Designing a minibinder against RsfS

A tryptophan on a strand of RsfS, the bacterial ribosomal silencing factor, lay in the midst of the site studied here, among greasy side chains bordered by charged ones. The starting binder was a 64-residue, three-helix protein.

Target sequence: MEMSAEKLVQLIAQRVYDRKGFNIMAIDVREVSSITDFLLIAEGNIERHVVAISEDIQDCMREIGEKPFRVEGRENGDWLVLDYLNIMIHLFIPEMREKYQLEKLWSNGKIVDLHIETDKSKSNAI

Starting binder: MSIKEKLKEYLEAFIKKGGPRVALHVLEAMEKQGLIEDGEFKEIKKKLIKKLIKEIKEKEKKQN

Here is the predicted structure of the unmutated complex.
């Protein structure tokens, strides 16, 4: 099963949105990083919400045959990392997102156009 | 707190919570943006790389 990393990022971002995650951003770091290709950063409103979003992402990725290299922060949920090697996913509660402002470290990367379908566009499909 | 002290605090947090790949990624970004000098965290990078290699070997053993 093969899907481009860019398509995977879009799929993950859509799943985060569908689970009511917010402030979703993805950065293409292929030209500025030797560690990973894409960075996805998002928020859940509380720790339990962050954990739930992470579990849904892992379920989605497992269905397409992708296993994480490393999962960190599940016990606390204030900052949770899903490392799929070519895609690094950071989920924060708002306090921790504001504290670290992680995305500012890659201001020299390329913002990915995520094309997230919102509830309004989905309901208009009837 | 100075800019350098704030960045060191961020790095320590990322080492503790994100593991070696996240920490190395953060260090790379700081160096490329000129927030720290090349080689300034050389010893920490060596420790992180060594830890990462150990983790990869342990994961390969569990799969086999």
């Amino acid at each position: 099963m093969e899907m481009s990393a860019e398509k995977l990022v879009q799929l993950i971002a859509q799943r985060v949105y569908d689970r009511k995650g917010f402030n979703i951003m993805a950065i293409d770091v292929r030209e500025v990083s030797s560690i990973t290709d894409f960075l996805l950063i998002a928020e859940g409103n509380i720790e339990r919400h962050v954990v739930a979003i992470s579990e849904d992402i892992q379920d989605c990725m497992r269905e397409i045959g992708e296993k994480p290299f490393r999962v960190e922060g599940r016990e606390n949920g204030d900052w949770l990392v899903l490392d799929y090697l070519n895609i690094m996913i950071h989920l924060f509660i708002p306090e921790m997102r504001e504290k670290y402002q992680l995305e500012k470290l890659w201001s020299n990367g390329k913002i990915v156009d995520l094309h997230i379908e919102t509830d309004k566009s989905k309901s208009n499909a009837i | 707190m100075s800019i350098k002290e704030k960045l060191k605090e961020y790095l320590e947090a990322f080492i503790k919570k994100g593991g070696p790949r996240v920490a190395l990624h953060v260090l790379e970004a700081m160096e490329k943006q000129g927030l720290i000098e090349d080689g300034e965290f050389k010893e920490i990078k060596k420790k992180l790389i060594k830890k990462l290699i150990k983790e990869i070997k342990e994961k390969e053993k569990k799969q086999n």

All structures were computed, and the effect of each edit was predicted rather than measured. Each mutant was built from and compared with the reference, the best design up to that point. Edits always refer to the binder.

1. Changing arginine 21 to tryptophan in helix 2 made the design rank far lower. The arginine had formed a salt bridge with target Asp83, hydrogen-bonded to the backbone of target Ile35 and Leu85, and lain against Phe69 and Met88. The mutant could not be placed reliably, probably because a rigid, neutral ring cannot reproduce that polar network.

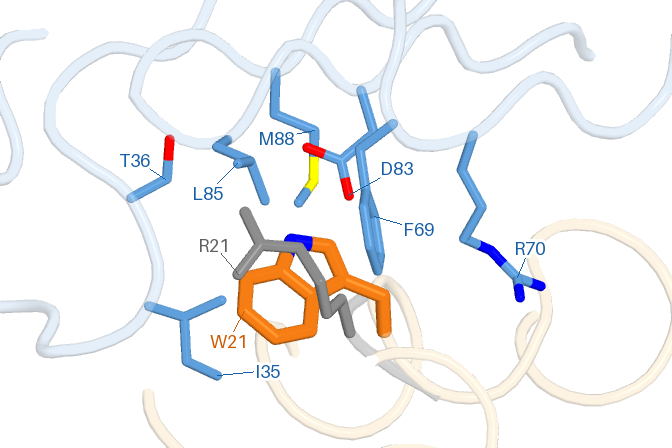
Arginine 21 to tryptophan near target Ile35, Phe69, Asp83 and Leu85, with the old side chain gray, the new one orange and target residues blue. The close-ups each come from a single predicted structure, whose polar contacts are dashed; a bond that most other predictions lack is treated as absent in the text.

2. Isoleucine 3 to tryptophan, glycine 19 to aspartate and histidine 25 to leucine together ranked higher, and all were carried forward. Position 3 in helix 1, previously without a stable contact, now touched target Lys104 and Leu105 and hydrogen-bonded to the Tyr100 backbone. The loop aspartate met target Phe69 and Arg70, though it also approached the like-charged Asp83. In helix 2, leucine gave up hydrogen bonds to target Ser33 and Trp106 but added Thr36 and Leu39 to its contacts with Ile35 and Trp106. Greater nonpolar burial may have helped, but no single edit could be credited.

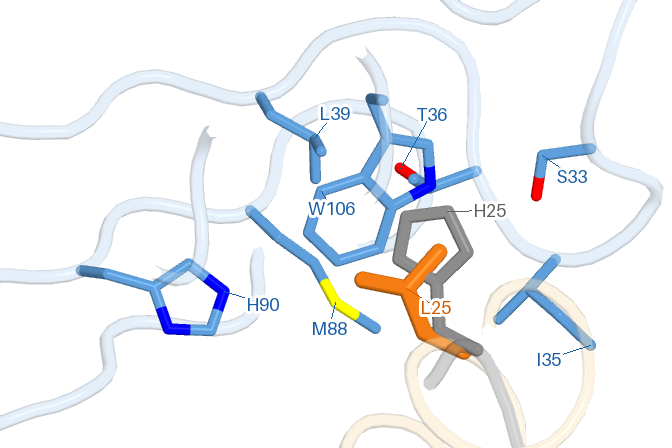
Histidine 25 to leucine beside target Ser33, Ile35, Leu39 and Trp106.

3. With glutamine 33 to glutamate in helix 2, the ranking held steady and the reference stayed. Glutamine had hydrogen-bonded to the backbone of target Lys104 and Leu105, whereas glutamate only grazed Leu105. It cannot donate such bonds, but they apparently counted for little.

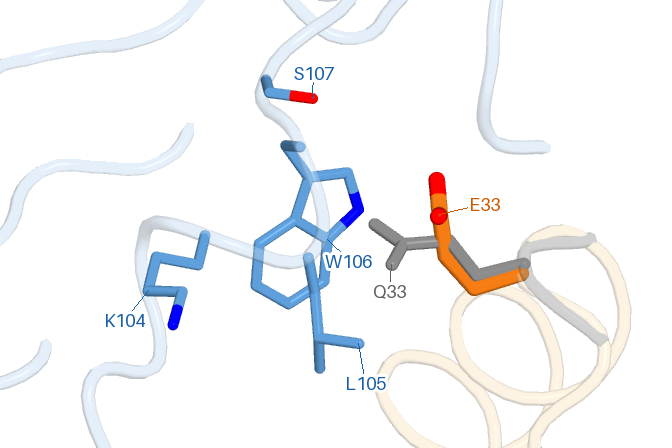
Glutamine 33 to glutamate near target Lys104 and Leu105.

4. A mutant combining phenylalanine 14 to glutamine, alanine 29 to lysine and glutamate 55 to arginine ranked far lower. The original residues, one per helix, had respectively touched target Glu72 and Trp79, nestled against Leu105 and Trp106, and paired with Arg70. No dependable complex emerged. Lost aromatic contact, crowding and charge repulsion were all plausible causes.

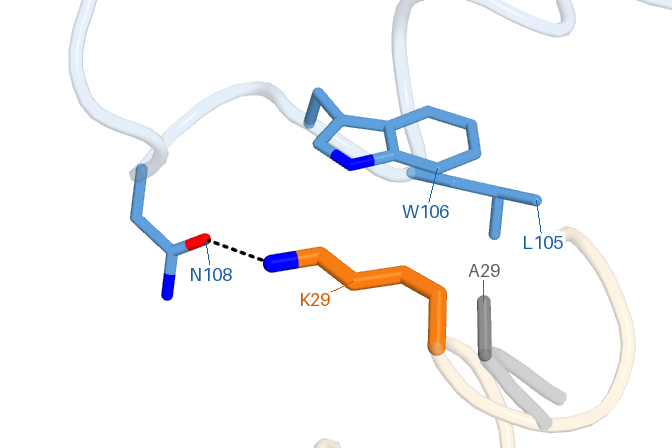
Alanine 29 to lysine beside target Leu105 and Trp106.

5. Valine 22 to tyrosine, in helix 2, ranked lower. Valine had rested on target Val81 and Met88; tyrosine kept Met88 but traded Val81 for His90 and Leu102. Binder Phe14 also lost touch with target Glu72, suggesting that the large ring disturbed the surrounding fit.

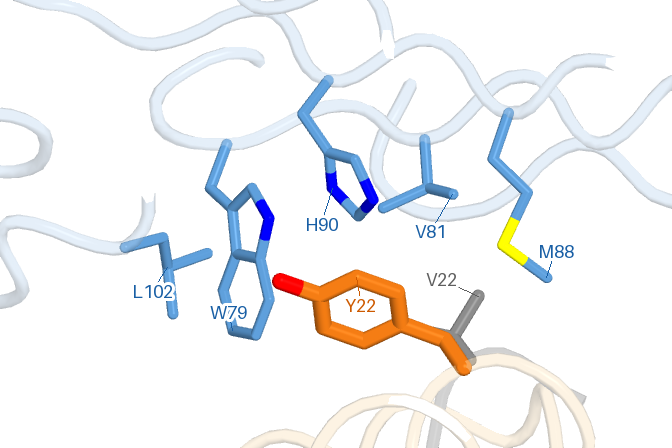
Valine 22 to tyrosine among target Val81, Met88, His90 and Leu102.

6. Tyrosine 10 to valine, in helix 1, left the ranking about level and was not kept. Valine still reached target Trp79 and Tyr100, but no longer Leu102. An aromatic ring therefore seemed unnecessary here.

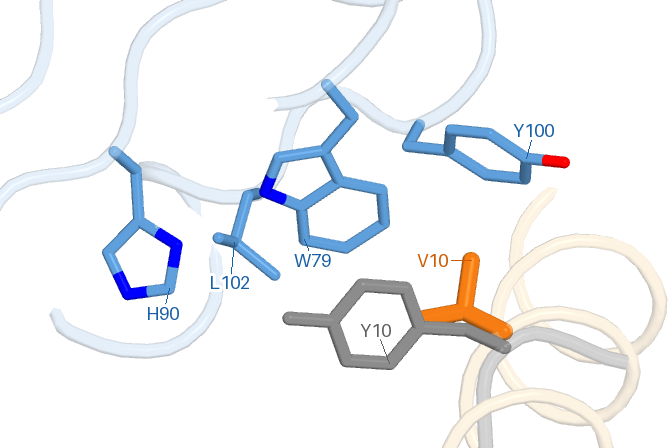
Tyrosine 10 to valine near target Trp79, Tyr100 and Leu102.

7. The design ranked lower after alanine 29 to tyrosine. Alanine had fitted against both target Leu105 and Trp106, while tyrosine held only Leu105. Some contacts appeared elsewhere, but binder Trp3 lost its hydrogen bond to target Tyr100. A small side chain probably let helix 2 sit close.

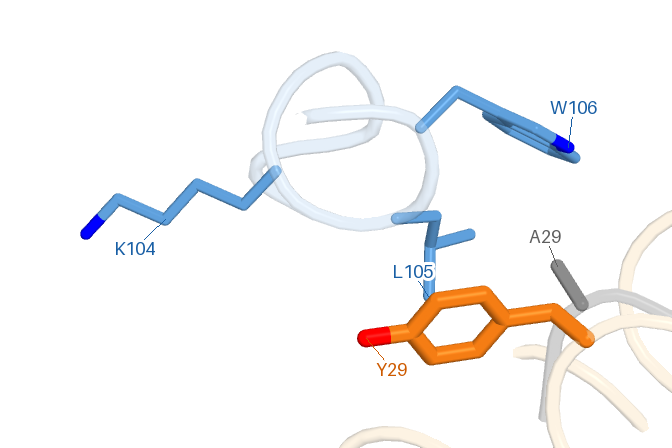
Alanine 29 to tyrosine beside target Leu105 and Trp106.

8. Pairing lysine 6 to arginine with tyrosine 10 to alanine gave a design that ranked higher and became the reference. In helix 1, arginine kept lysine's contacts with target Lys99 and Tyr100 and added a hydrogen bond to the Lys99 backbone. Alanine, like valine earlier, retained target Trp79 and Tyr100 without Leu102. The new bond, the extra room or both could have contributed.

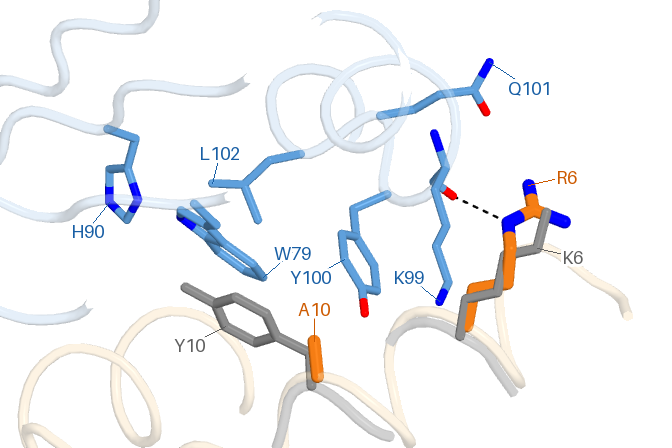
Tyrosine 10 to alanine and lysine 6 to arginine near target Trp79, Lys99 and Tyr100.

9. Valine 26 to isoleucine in helix 2 ranked higher and was kept. Valine had only brushed target Leu102 and Leu105, while isoleucine made firm contact with Trp79 and Leu102. One extra carbon apparently filled a gap in this nonpolar patch.

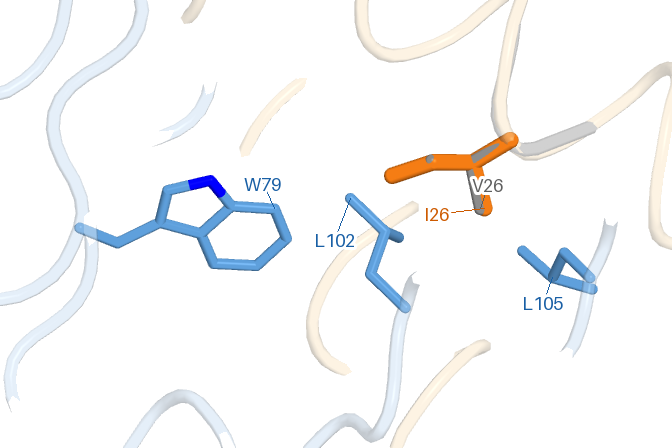
Valine 26 to isoleucine facing target Trp79, Leu102 and Leu105.

10. After valine 22 to threonine, the design ranked higher and replaced the reference. Valine's contacts with target Val81 and Met88 faded to a light touch on those residues and His90, and binder Ile26 lost target Leu102. However, binder Lys17 now reached target Glu72, and binder Asp19 formed a salt bridge with target Arg70, despite nearing the negative Glu72. Threonine is about valine's size but more polar, so the benefit may have come from a subtle reseating.

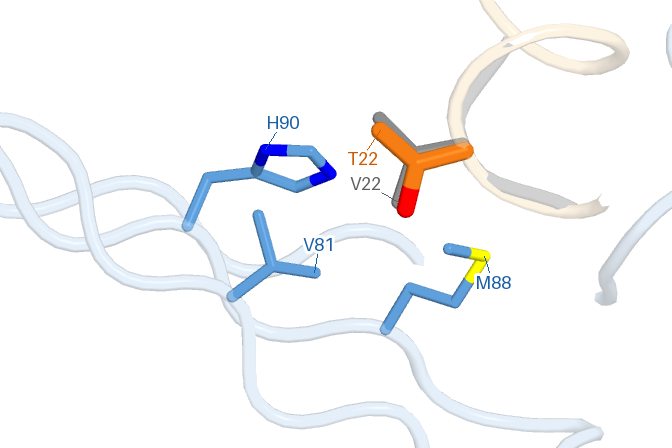
Valine 22 to threonine near target Val81, Met88 and His90.

11. Glutamate 58 to aspartate, in helix 3, made no real difference to the ranking and was set aside. Neither residue had a lasting target contact, and the charge was preserved, so the shorter chain probably altered little.

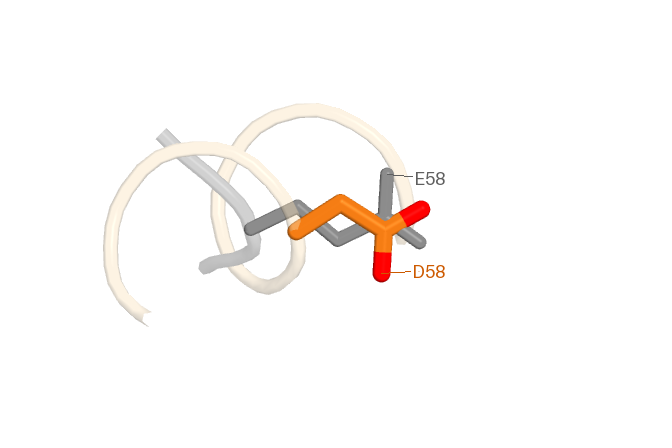
Glutamate 58 to aspartate, with no target residue close enough to draw.

12. Three edits in helix 2, arginine 21 to isoleucine, threonine 22 to isoleucine and leucine 24 to isoleucine, ranked far lower as a group. Position 21 lost its salt bridge to target Asp83 and both backbone hydrogen bonds, leaving only glancing contacts. Position 22 gained contact with target Glu72 and Val81, and position 24 stayed on target Ile35. Given the first mutant, losing arginine was the likeliest cause, though it was not isolated here.

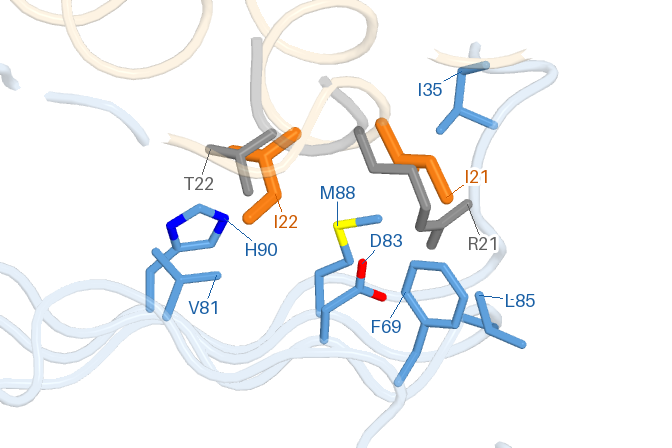
Arginine 21 to isoleucine and threonine 22 to isoleucine near target Ile35, Val81, Asp83 and Met88.

13. The ranking was essentially unchanged by phenylalanine 14 to methionine, so the reference stood. Methionine kept the ring's contacts with target Glu72 and Trp79 but missed Val81. A flexible nonpolar chain seemed able to stand in for the aromatic one.

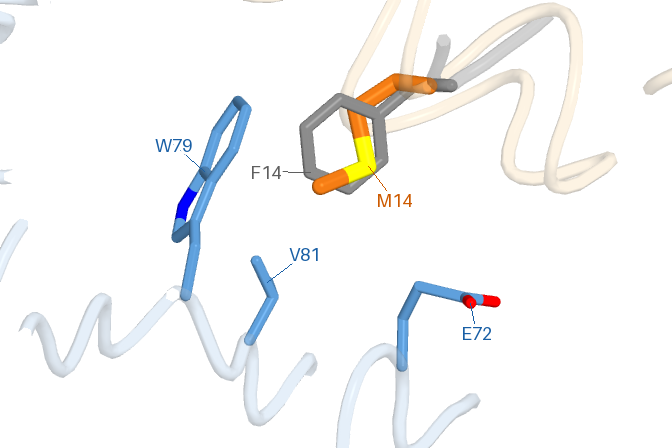
Phenylalanine 14 to methionine beside target Glu72, Trp79 and Val81.

14. Lysine 16 to glutamate, in helix 1, ranked about the same and was not adopted. Neither side chain engaged the target consistently, which probably explained why reversing the charge was tolerated.

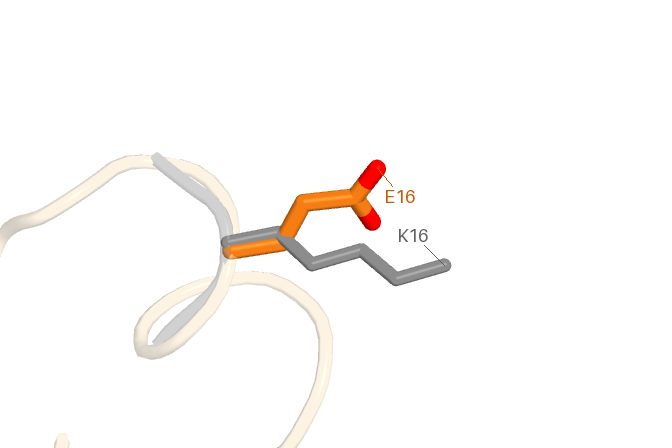
Lysine 16 to glutamate, with no target residue near enough to show.

15. Glutamate 55 to lysine with lysine 59 to proline, both in helix 3, ranked lower. At position 55, a salt bridge with target Arg70 became a meeting of two positive charges. Position 59 lost both its contact with target Phe69 and its hydrogen bond to that residue's backbone. Binder Asp19 also lost its bridge to target Arg70. Repulsion, proline's tendency to disrupt helices, or both may have been responsible.

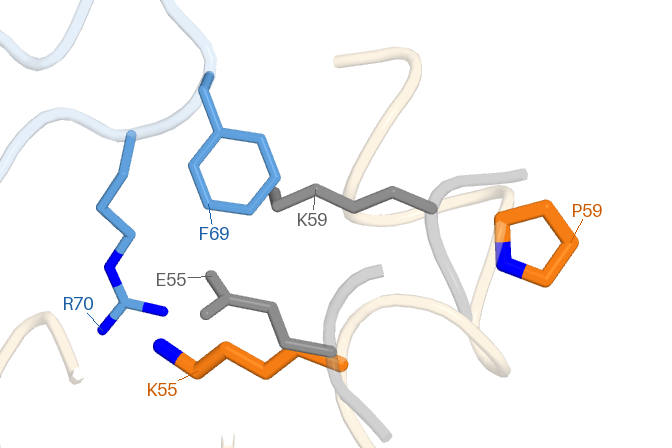
Glutamate 55 to lysine and lysine 59 to proline near target Phe69 and Arg70.

16. Lysine 59 to leucine ranked on a par with the reference, which was retained. Leucine still lay against target Phe69 but could not make lysine's hydrogen bond. That bond thus looked dispensable, pointing to charge or proline as the problem in the previous mutant.

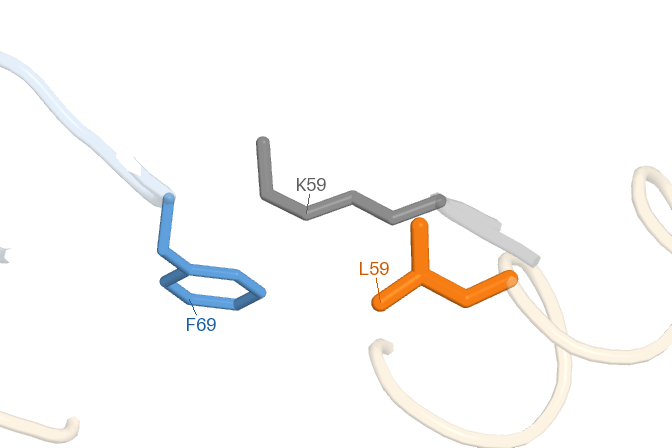
Lysine 59 to leucine against target Phe69.

17. With leucine 35 to valine, in the loop after helix 2, the design ranked far lower. Leucine had merely skimmed target Leu105, valine made no stable contact, and binder Glu28 stopped resting on target Ser34. These small differences did not explain so large a drop; the leucine may have supported the binder's own fold.

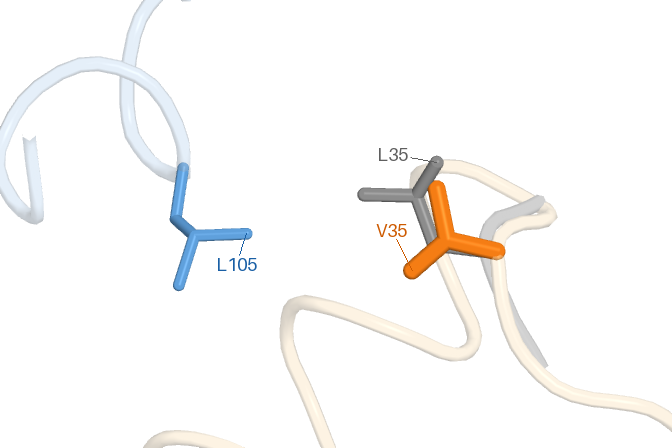
Leucine 35 to valine near target Leu105.

18. Lysine 17 to histidine, at the end of helix 1, ranked lower. Lysine had lain along target Glu72, whereas histidine only grazed Glu72 and Arg70, and binder Asp19 lost its salt bridge to Arg70. A long, positive chain probably suited this acidic neighbor better than a mostly neutral ring.

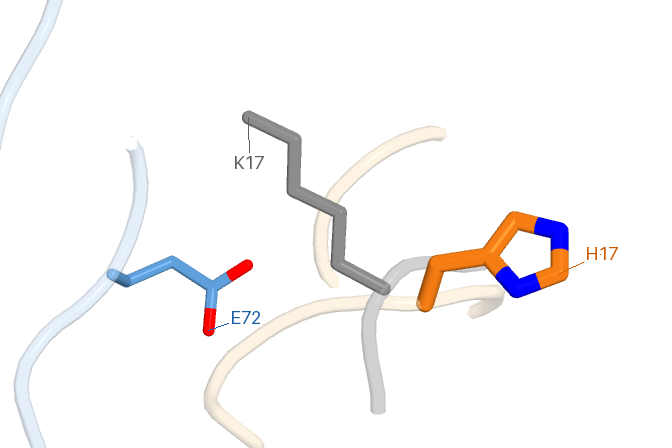
Lysine 17 to histidine beside target Glu72.

19. Changing lysine 17 to tyrosine gave a lower-ranking design. Tyrosine, too, replaced lysine's contact with a faint touch on target Glu72 and Arg70, and the bridge from binder Asp19 again disappeared. Two rings with the same result suggested that lysine's charge or flexibility helped organize this corner.

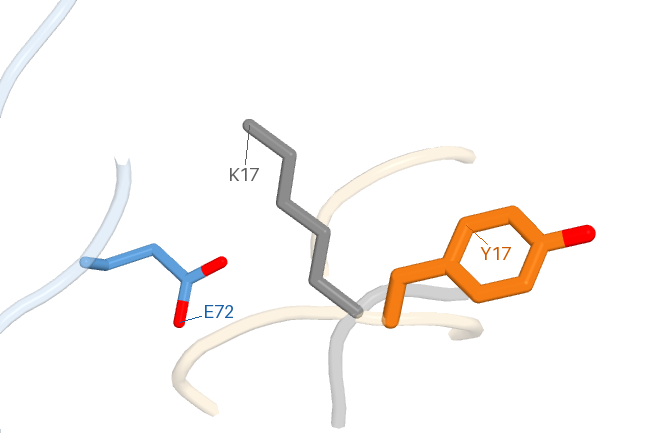
Lysine 17 to tyrosine beside target Glu72.

The best design overall was mutant 10, which ranked far higher than the start and had a confidently predicted interface. Its new residues were Trp3, Arg6, Ala10, Asp19, Thr22, Leu25 and Ile26.

Final binder: MSWKERLKEALEAFIKKGDPRTALLILEAMEKQGLIEDGEFKEIKKKLIKKLIKEIKEKEKKQN

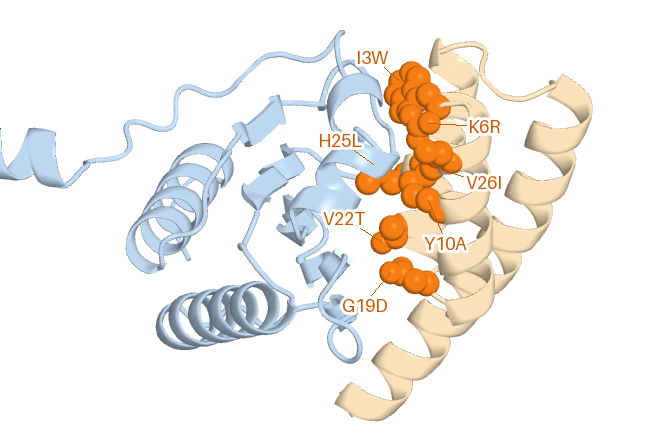
The whole final complex, with the target pale blue, the binder pale orange and side chains that differ from the start as orange spheres.

For this target, the predictions favored an arginine at binder position 21, pairing with target Asp83 and bonding to the nearby backbone. Across the nonpolar surface, they favored isoleucine at 26 and phenylalanine or methionine at 14 against target Trp79, with small residues at 22 (threonine) and 29 (alanine). Leucine at 25, against target Ile35, Leu39 and Trp106, belonged to a favored combination, as did Trp3, Arg6 and Ala10 along the target helix from Lys99 to Leu105, though their separate contributions remained unknown. At the charged edge, the preferred arrangement had acidic residues at 19 and 55 facing target Arg70, and lysine at 17 beside target Glu72.

The predictions disfavored replacing binder Arg21 with a nonpolar residue, putting rings at 17, 22 or 29, and shortening binder Leu35 to valine. Positive charge at 55 and proline at 59 were also suspect, though tested only in combinations. Binder positions 16, 33 and 58 tolerated the edits tried, as did 59 with leucine.